Student: What is the target, and where does the binder sit?

Tutor: It is the mutator protein MutT, or 7,8-dihydro-8-oxoguanine-triphosphatase, from Bacillota. A 72-residue minibinder covers a site made of a short helical stretch, several strands and their neighboring loops. All structures and binding effects here are computed, not measured.

Student: The target sequence is: MSIRNSAKAIIIKDGKLLCTKNKDQFGIFYLLPGGGQNKGENIIEALKRECKEEIGAEVEVGDLKFVRDYIGKNHEFKEWDSDVHQIEYMFICFLKGEINYEKANEKDAYQIGIEWIDLKNLKGVRIYPKKLSEVIKEDGSFEDIVYLGDVN

The starting binder, our first baseline, is: GKSLRQQVLDEFGPDSPMFMARRTVYEYLKLQGEKPKLDELTLDDVERTIETMEDEDLKEVLRRAVEHYKRR

Folding the sequences together gives this model.
């Protein structure tokens, strides 16, 4: 069973975090933009590619801010995700120009859109990993910790 | 041979549309009192289950994920 790598973008503008908007049987949930690393690309290349695919955005990639494990057997969907193990690298990113969501695989998406979530409301929405609401503060600053542990 | 679940996980990863759609179907069946098995949900089973759901917005999202997977 292989461990996969994933890259995620933390994009904050005007006190709001950019998220993908998704729906399942429990309702609306939010994820950071990003996705899995392909063989032959480095993690920054993966992040740039995924931002184009998911949200139709070009990004400048800043500092690596957080890293988490997701060990599926330890979390809410442990039966379905029992052999899932992913490491997620979360980078501070800045938009280069406008978001062109129409080009962002609207026909592909399990996601139903994108949304800017007010940092003051992160604890009030279903966002994964939930730890984001603890380490991204309402004023846009970050906890001084990089490795978040096995969290969802 | 690998199950459909394992094939999708290996190729596209756990946050891919098809993997998440199948997870949603699996969890929905459990809520209906079924005892689904991870490796026995076929694509036909997923499609049929989607059509039994009452939430039309969720059905449309799941249909899109399945259609996208089929075009690959």
């Amino acid at each position: 069973m292989s461990i996969r790598n994933s890259a995620k973008a933390i994009i904050i503008k005007d006190g709001k975090l950019l998220c993908t908007k998704n729906k399942d049987q429990f309702g609306i949930f939010y994820l950071l933009p990003g996705g899995g690393q392909n063989k032959g690309e480095n993690i920054i290349e993966a992040l740039k590619r995924e931002c184009k695919e998911e949200i139709g955005a070009e990004v400048e990639v800043g500092d690596l801010k957080f890293v988490r494990d997701y060990i599926g057997k330890n979390h809410e969907f442990k039966e379905w995700d029992s052999d899932v193990h992913q490491i997620e690298y979360m980078f501070i990113c800045f938009l280069k120009g406008e978001i062109n969501y129409e080009k962002a695989n609207e026909k592909d998406a399990y996601q139903i859109g994108i949304e800017w979530i007010d940092l003051k409301n992160l604890k009030g929405v279903r966002i994964y990993p939930k730890k984001l609401s603890e380490v991204i503060k309402e004023d846009g600053s970050f906890e001084d910790i990089v490795y978040l542990g096995d969290v969802n | 041979g690998k199950s459909l679940r394992q094939q999708v996980l290996d190729e596209f990863g756990p946050d891919s549309p098809m993997f998440m759609a199948r997870r949603t179907v699996y969890e929905y069946l459990k809520l209906q009192g079924e005892k689904p098995k991870l490796d026995e949900l076929t694509l036909d089973d997923v499609e049929r289950t989607i059509e039994t759901m009452e939430d039309e917005d969720l059905k449309e999202v799941l249909r899109r994920a399945v259609e996208h997977y089929k075009r690959r």

What does V61K do in the binder's helix 4?

Tutor: It is predicted to be harmless but no help, so the baseline stays. Lysine keeps valine's contact with target Tyr110 and reaches Gln111 and Ile112, while binder Pro17 loses Tyr110, perhaps an even trade.

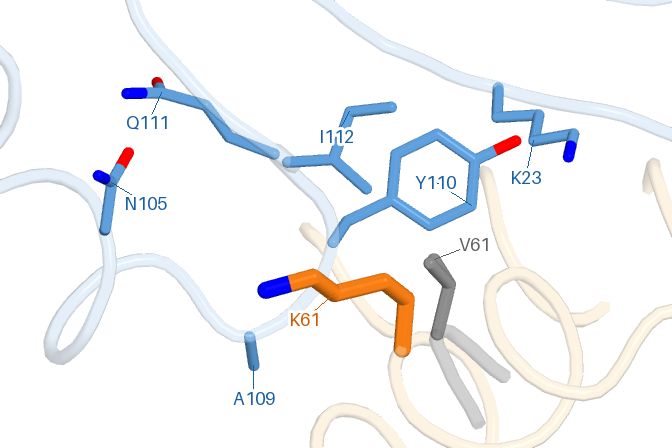
V61K near target Tyr110, Gln111 and Ile112, with the old side chain gray, the new one orange and target residues blue. The close-ups each come from a single predicted structure, whose polar contacts are dashed; the text follows the consensus of the predictions, so the two can differ.

Student: What about reversing a charge in helix 2 with E27K?

Tutor: Predicted affinity holds steady, and the baseline is unchanged. Glutamate touches target Phe77 near the like-charged Glu79, whereas lysine lies against target Gln25 and Phe26. Lost packing may offset any relief from repulsion.

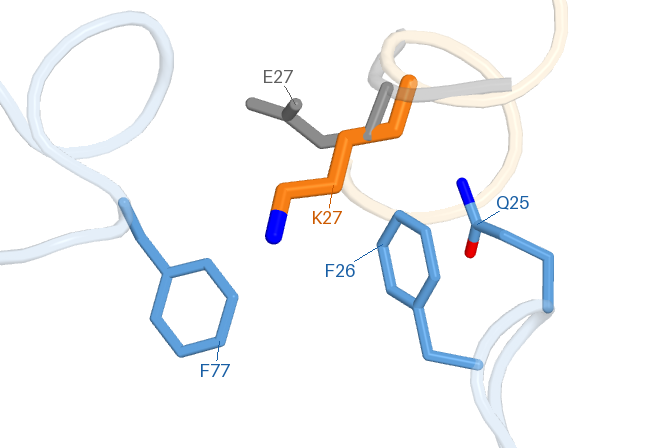
E27K with target Gln25, Phe26 and Phe77.

Student: And F19W, in the same helix?

Tutor: This substitution is predicted to boost binding and enters the baseline. Like phenylalanine, tryptophan rests against target Trp80 and Val84, but its ring NH also donates a hydrogen bond to Asp81. That plausibly outweighs the contacts lost elsewhere with target Tyr110.

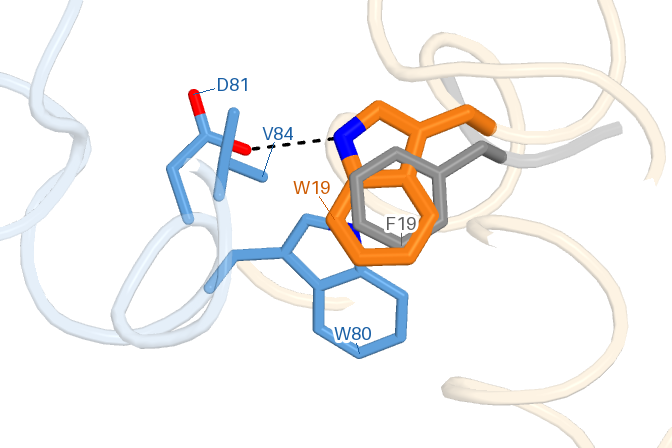
F19W with target Trp80, Asp81 and Val84.

Student: How does P14V fare, in the loop before helix 2?

Tutor: Predicted affinity falls sharply, so proline stays. It sits against target Val84 and Gln86, while the valine variant cannot be placed reliably. Branching close to the backbone may suit this loop poorly.

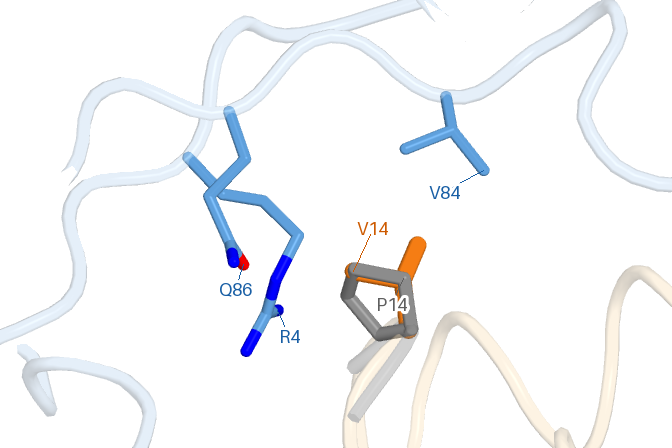
P14V overlaid on the baseline pose, with target Arg4, Val84 and Gln86.

Student: What happens with T24I and Y26K together in helix 2?

Tutor: The pair is predicted to be very harmful and is dropped. In the baseline, threonine touches target Asp24 and Gln25, while tyrosine lies against target Trp80 and hydrogen-bonds to Glu79. The variant has no dependable pose, and neither substitution can be blamed alone.

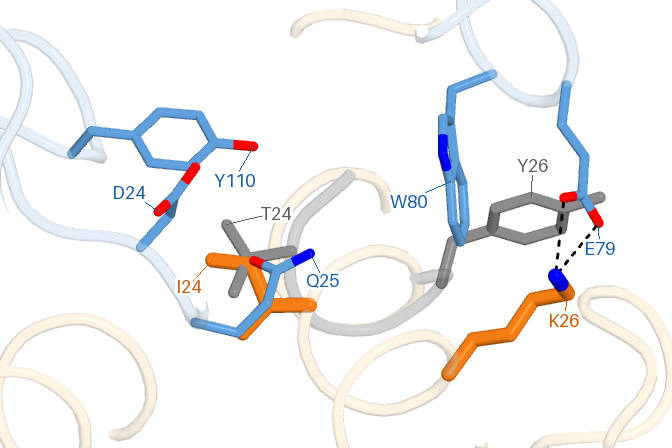
T24I and Y26K with target Asp24, Gln25, Glu79 and Trp80.

Student: And the loop substitution G13Q?

Tutor: It is predicted to weaken binding, so glycine remains. Glycine only grazes target Arg4, and glutamine finds no lasting partner. The binder shifts, and its Arg5 loses hydrogen bonds to target Trp80 and Ser82 and a salt bridge to Asp83. The loop may need glycine's backbone freedom.

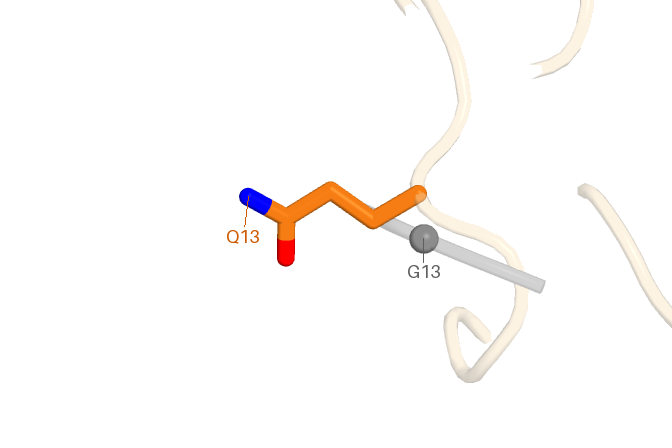
G13Q, with the previous binder overlaid on the variant's pose.

Student: What does H68G do in helix 4?

Tutor: Predicted affinity rises, making this the baseline. Histidine hydrogen-bonds to target Glu106 and touches Ala109, and glycine does neither. However, binder Pro17 now meets target Asp108, and binder Ala21 and Thr24 regain target Tyr110. Removing bulk may let that target loop settle closer.

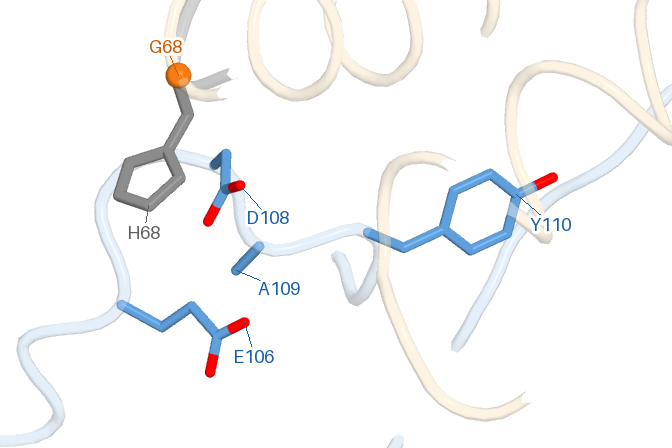
H68G with target Glu106, Asp108, Ala109 and Tyr110.

Student: How about L38P, in the loop after helix 2?

Tutor: It is predicted to be helpful and is carried forward. Leucine touches target Glu79 and Trp80, proline only Trp80. Elsewhere, binder Arg64 gains contact with target Lys107 and Asp108. Proline's rigidity may hold the binder's loop in a useful shape.

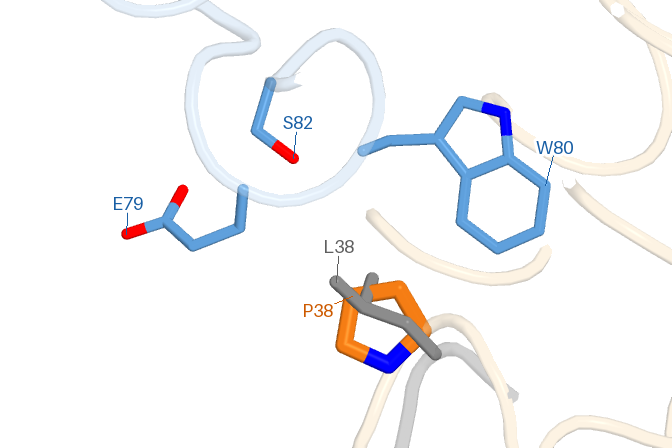
L38P with target Glu79, Trp80 and Ser82.

Student: What about D55E, in the loop before helix 4?

Tutor: It is predicted to diminish binding greatly, so aspartate stays. Aspartate forms a salt bridge with target Lys23, whereas the variant has no trustworthy placement. Since the charge is the same, side-chain length or loop geometry probably matters.

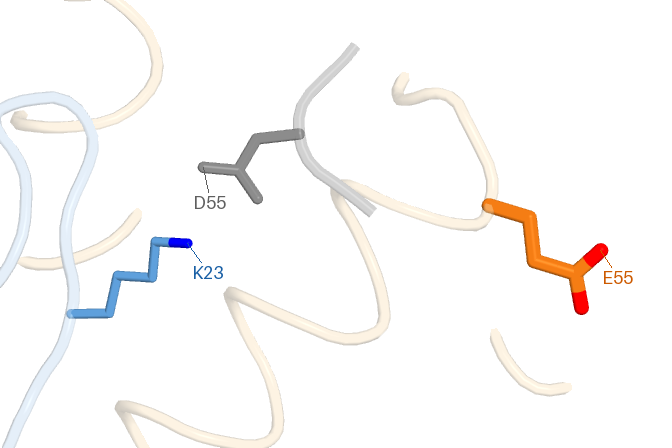
D55E overlaid on the baseline pose, with target Lys23.

Student: Back at position 68, what does G68K do?

Tutor: Predicted affinity falls steeply, and glycine is kept. Both residues merely brush target Asp108, but binder Arg72 loses its salt bridge to that aspartate, and binder Arg64 loses target Lys107. Together with histidine's result, this suggests that bulk is unwelcome here.

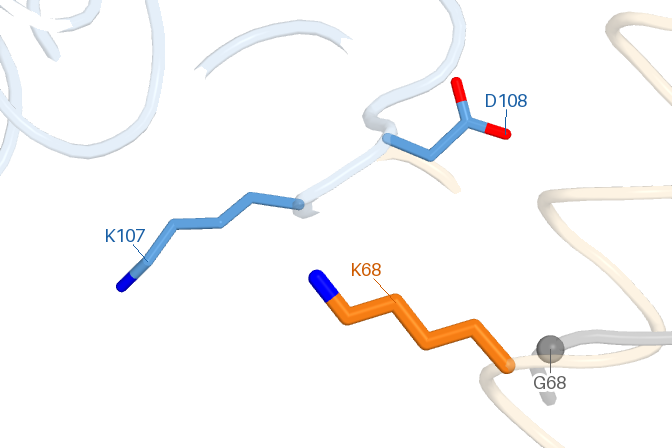
G68K with target Lys107 and Asp108.

Student: And R5Y, in helix 1?

Tutor: This variant is predicted to weaken binding severely and is set aside. Arginine lies against target Trp80, hydrogen-bonds to its backbone and to Ser82, and pairs with Asp83. No reliable pose emerges with tyrosine, which presumably cannot replace that charged network.

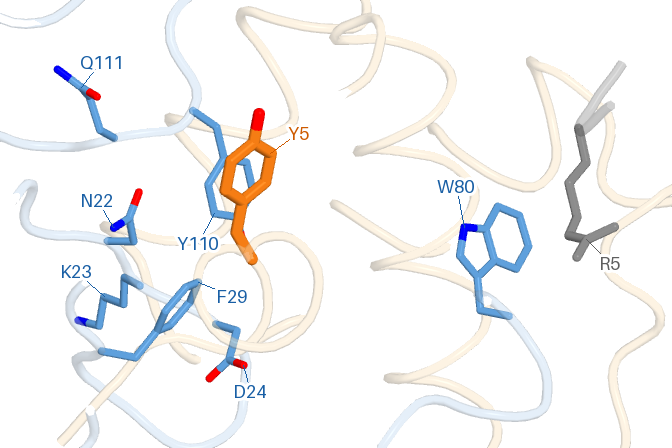
R5Y overlaid on the baseline pose, with target residues including Lys23, Trp80 and Tyr110.

Student: What comes of R22M, in helix 2?

Tutor: It is predicted to strengthen binding and joins the baseline. Both side chains touch target Trp80, but uncharged methionine may suit the ring better here. Binder Asp15 also recovers a salt bridge with target Lys8, and binder Tyr26 a hydrogen bond to target Glu79.

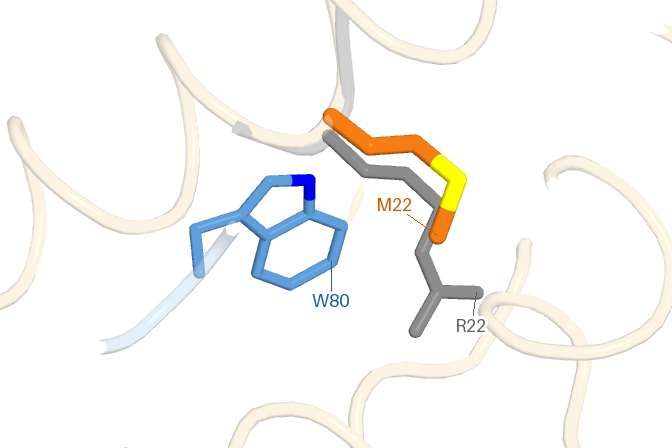
R22M with target Trp80.

Student: How does P14Q compare?

Tutor: Predicted affinity is about level, so the baseline keeps proline. Glutamine loses contact with target Arg4 but retains Val84 and Gln86. Proline's ring thus seems dispensable, and valine's difficulty may lie in its own shape.

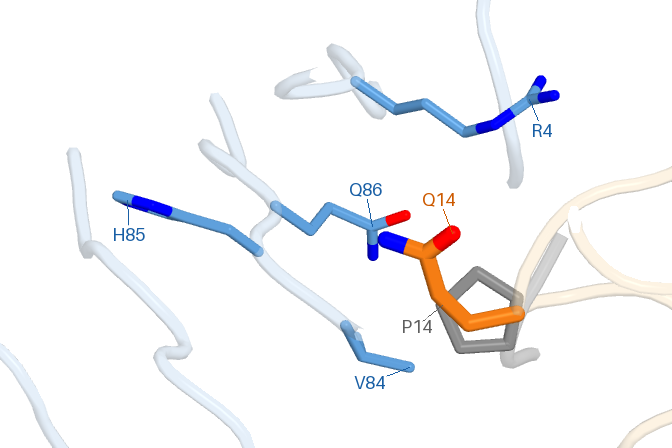
P14Q with target Arg4, Val84, His85 and Gln86.

Student: What about E27Y with L31M, both in helix 2?

Tutor: Together they are predicted to boost binding, and both enter the baseline. Where glutamate touches target Phe77, tyrosine also reaches Gln25, Glu79 and Trp80. It hydrogen-bonds to the target backbone at Phe77, Glu79 and Trp80, and to Glu79's side chain. Leucine hardly reaches target Gln25, while methionine rests on Gln25 and Phe26. The fuller fit probably helps, but no variant separates their contributions.

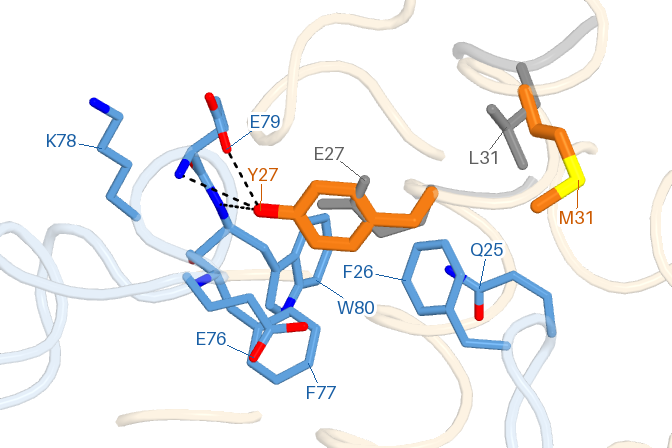
E27Y and L31M with target Gln25, Phe26, Phe77, Glu79 and Trp80.

Student: And L58H, in helix 4?

Tutor: It is predicted to be harmless, without displacing the baseline. Leucine lies along target Lys23, Asp24 and Gln25. Histidine gives up Gln25 but hydrogen-bonds to the Lys23 backbone, apparently a balanced exchange.

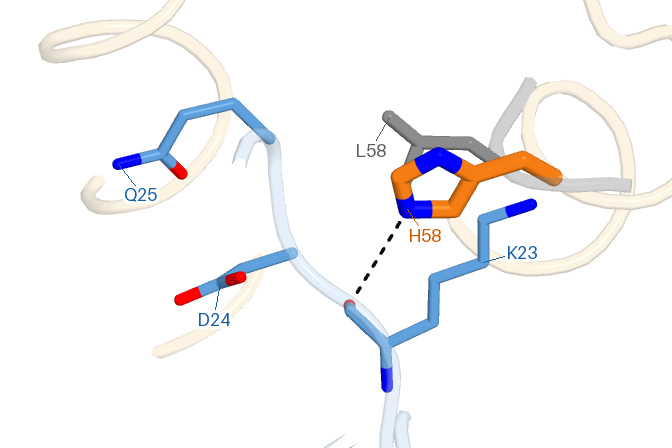
L58H with target Lys23, Asp24 and Gln25.

Student: What does D15E do in the loop before helix 2?

Tutor: Predicted binding hardly changes, and aspartate stays. Both acids hydrogen-bond to target Ser6 and Gln86 and touch Gly35. Glutamate adds a salt bridge to target Lys8 and avoids the like-charged Glu88, so the contacts do not explain the lack of gain.

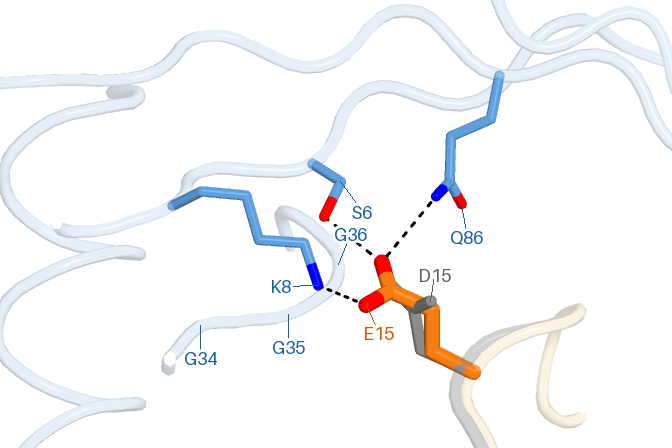
D15E with target Ser6, Lys8, Gly35 and Gln86.

Student: And R5V, in helix 1?

Tutor: It is predicted to be very harmful, so arginine remains. Valine still touches target Trp80 but loses arginine's hydrogen bonds and its salt bridge to target Asp83. As with tyrosine, hydrophobic surface seems a poor replacement for those interactions.

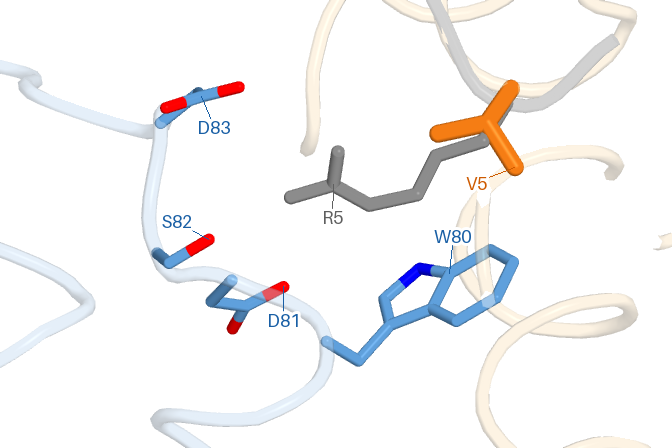
R5V with target Trp80, Ser82 and Asp83.

Student: Which design ranks best overall?

Tutor: The one carrying F19W, R22M, E27Y, L31M, L38P and H68G. Its predicted affinity is far above the start's, and its interface is modelled with confidence.

Its sequence is: GKSLRQQVLDEFGPDSPMWMAMRTVYYYLKMQGEKPKPDELTLDDVERTIETMEDEDLKEVLRRAVEGYKRR

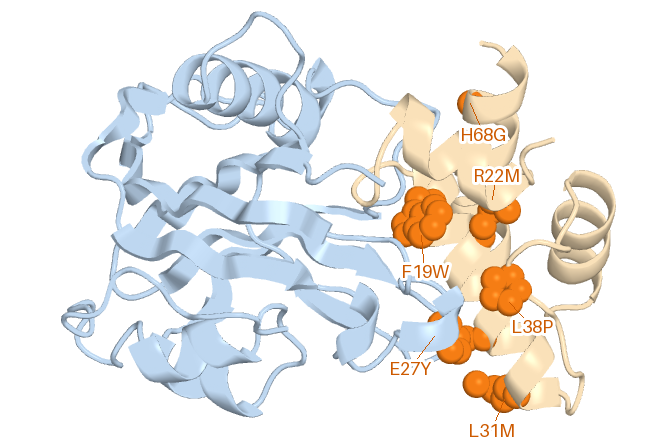
The final complex, with the target pale blue, the binder pale orange and side chains that differ from the start as orange spheres.

Student: So what does this target want from a binder?

Tutor: The predictions favor surrounding target Trp80 with aromatic and nonpolar side chains, here binder Trp19, Met22, Tyr26, Tyr27 and Pro38, including rings that also form hydrogen bonds. Nearby, binder Arg5, Arg23 and Lys30 pair with target Asp83, Asp81 and Glu79 respectively, with the strongest evidence for Arg5.

Target Tyr110 takes a second nonpolar patch, from binder Met20, Ala21, Val61 and Leu62, plus a hydrogen bond from Thr24. Binder Asp55 supplies a short acid for target Lys23, while binder Met31 and Leu58 cover the adjoining target loop.

On the binder, the predictions favor glycine at 13 and 68, and tolerate glutamine at 14, glutamate at 15, histidine at 58 and lysine at 61. They argue against valine at 14, lengthening Asp55, combining T24I with Y26K, and trading Arg5's polar network for packing alone.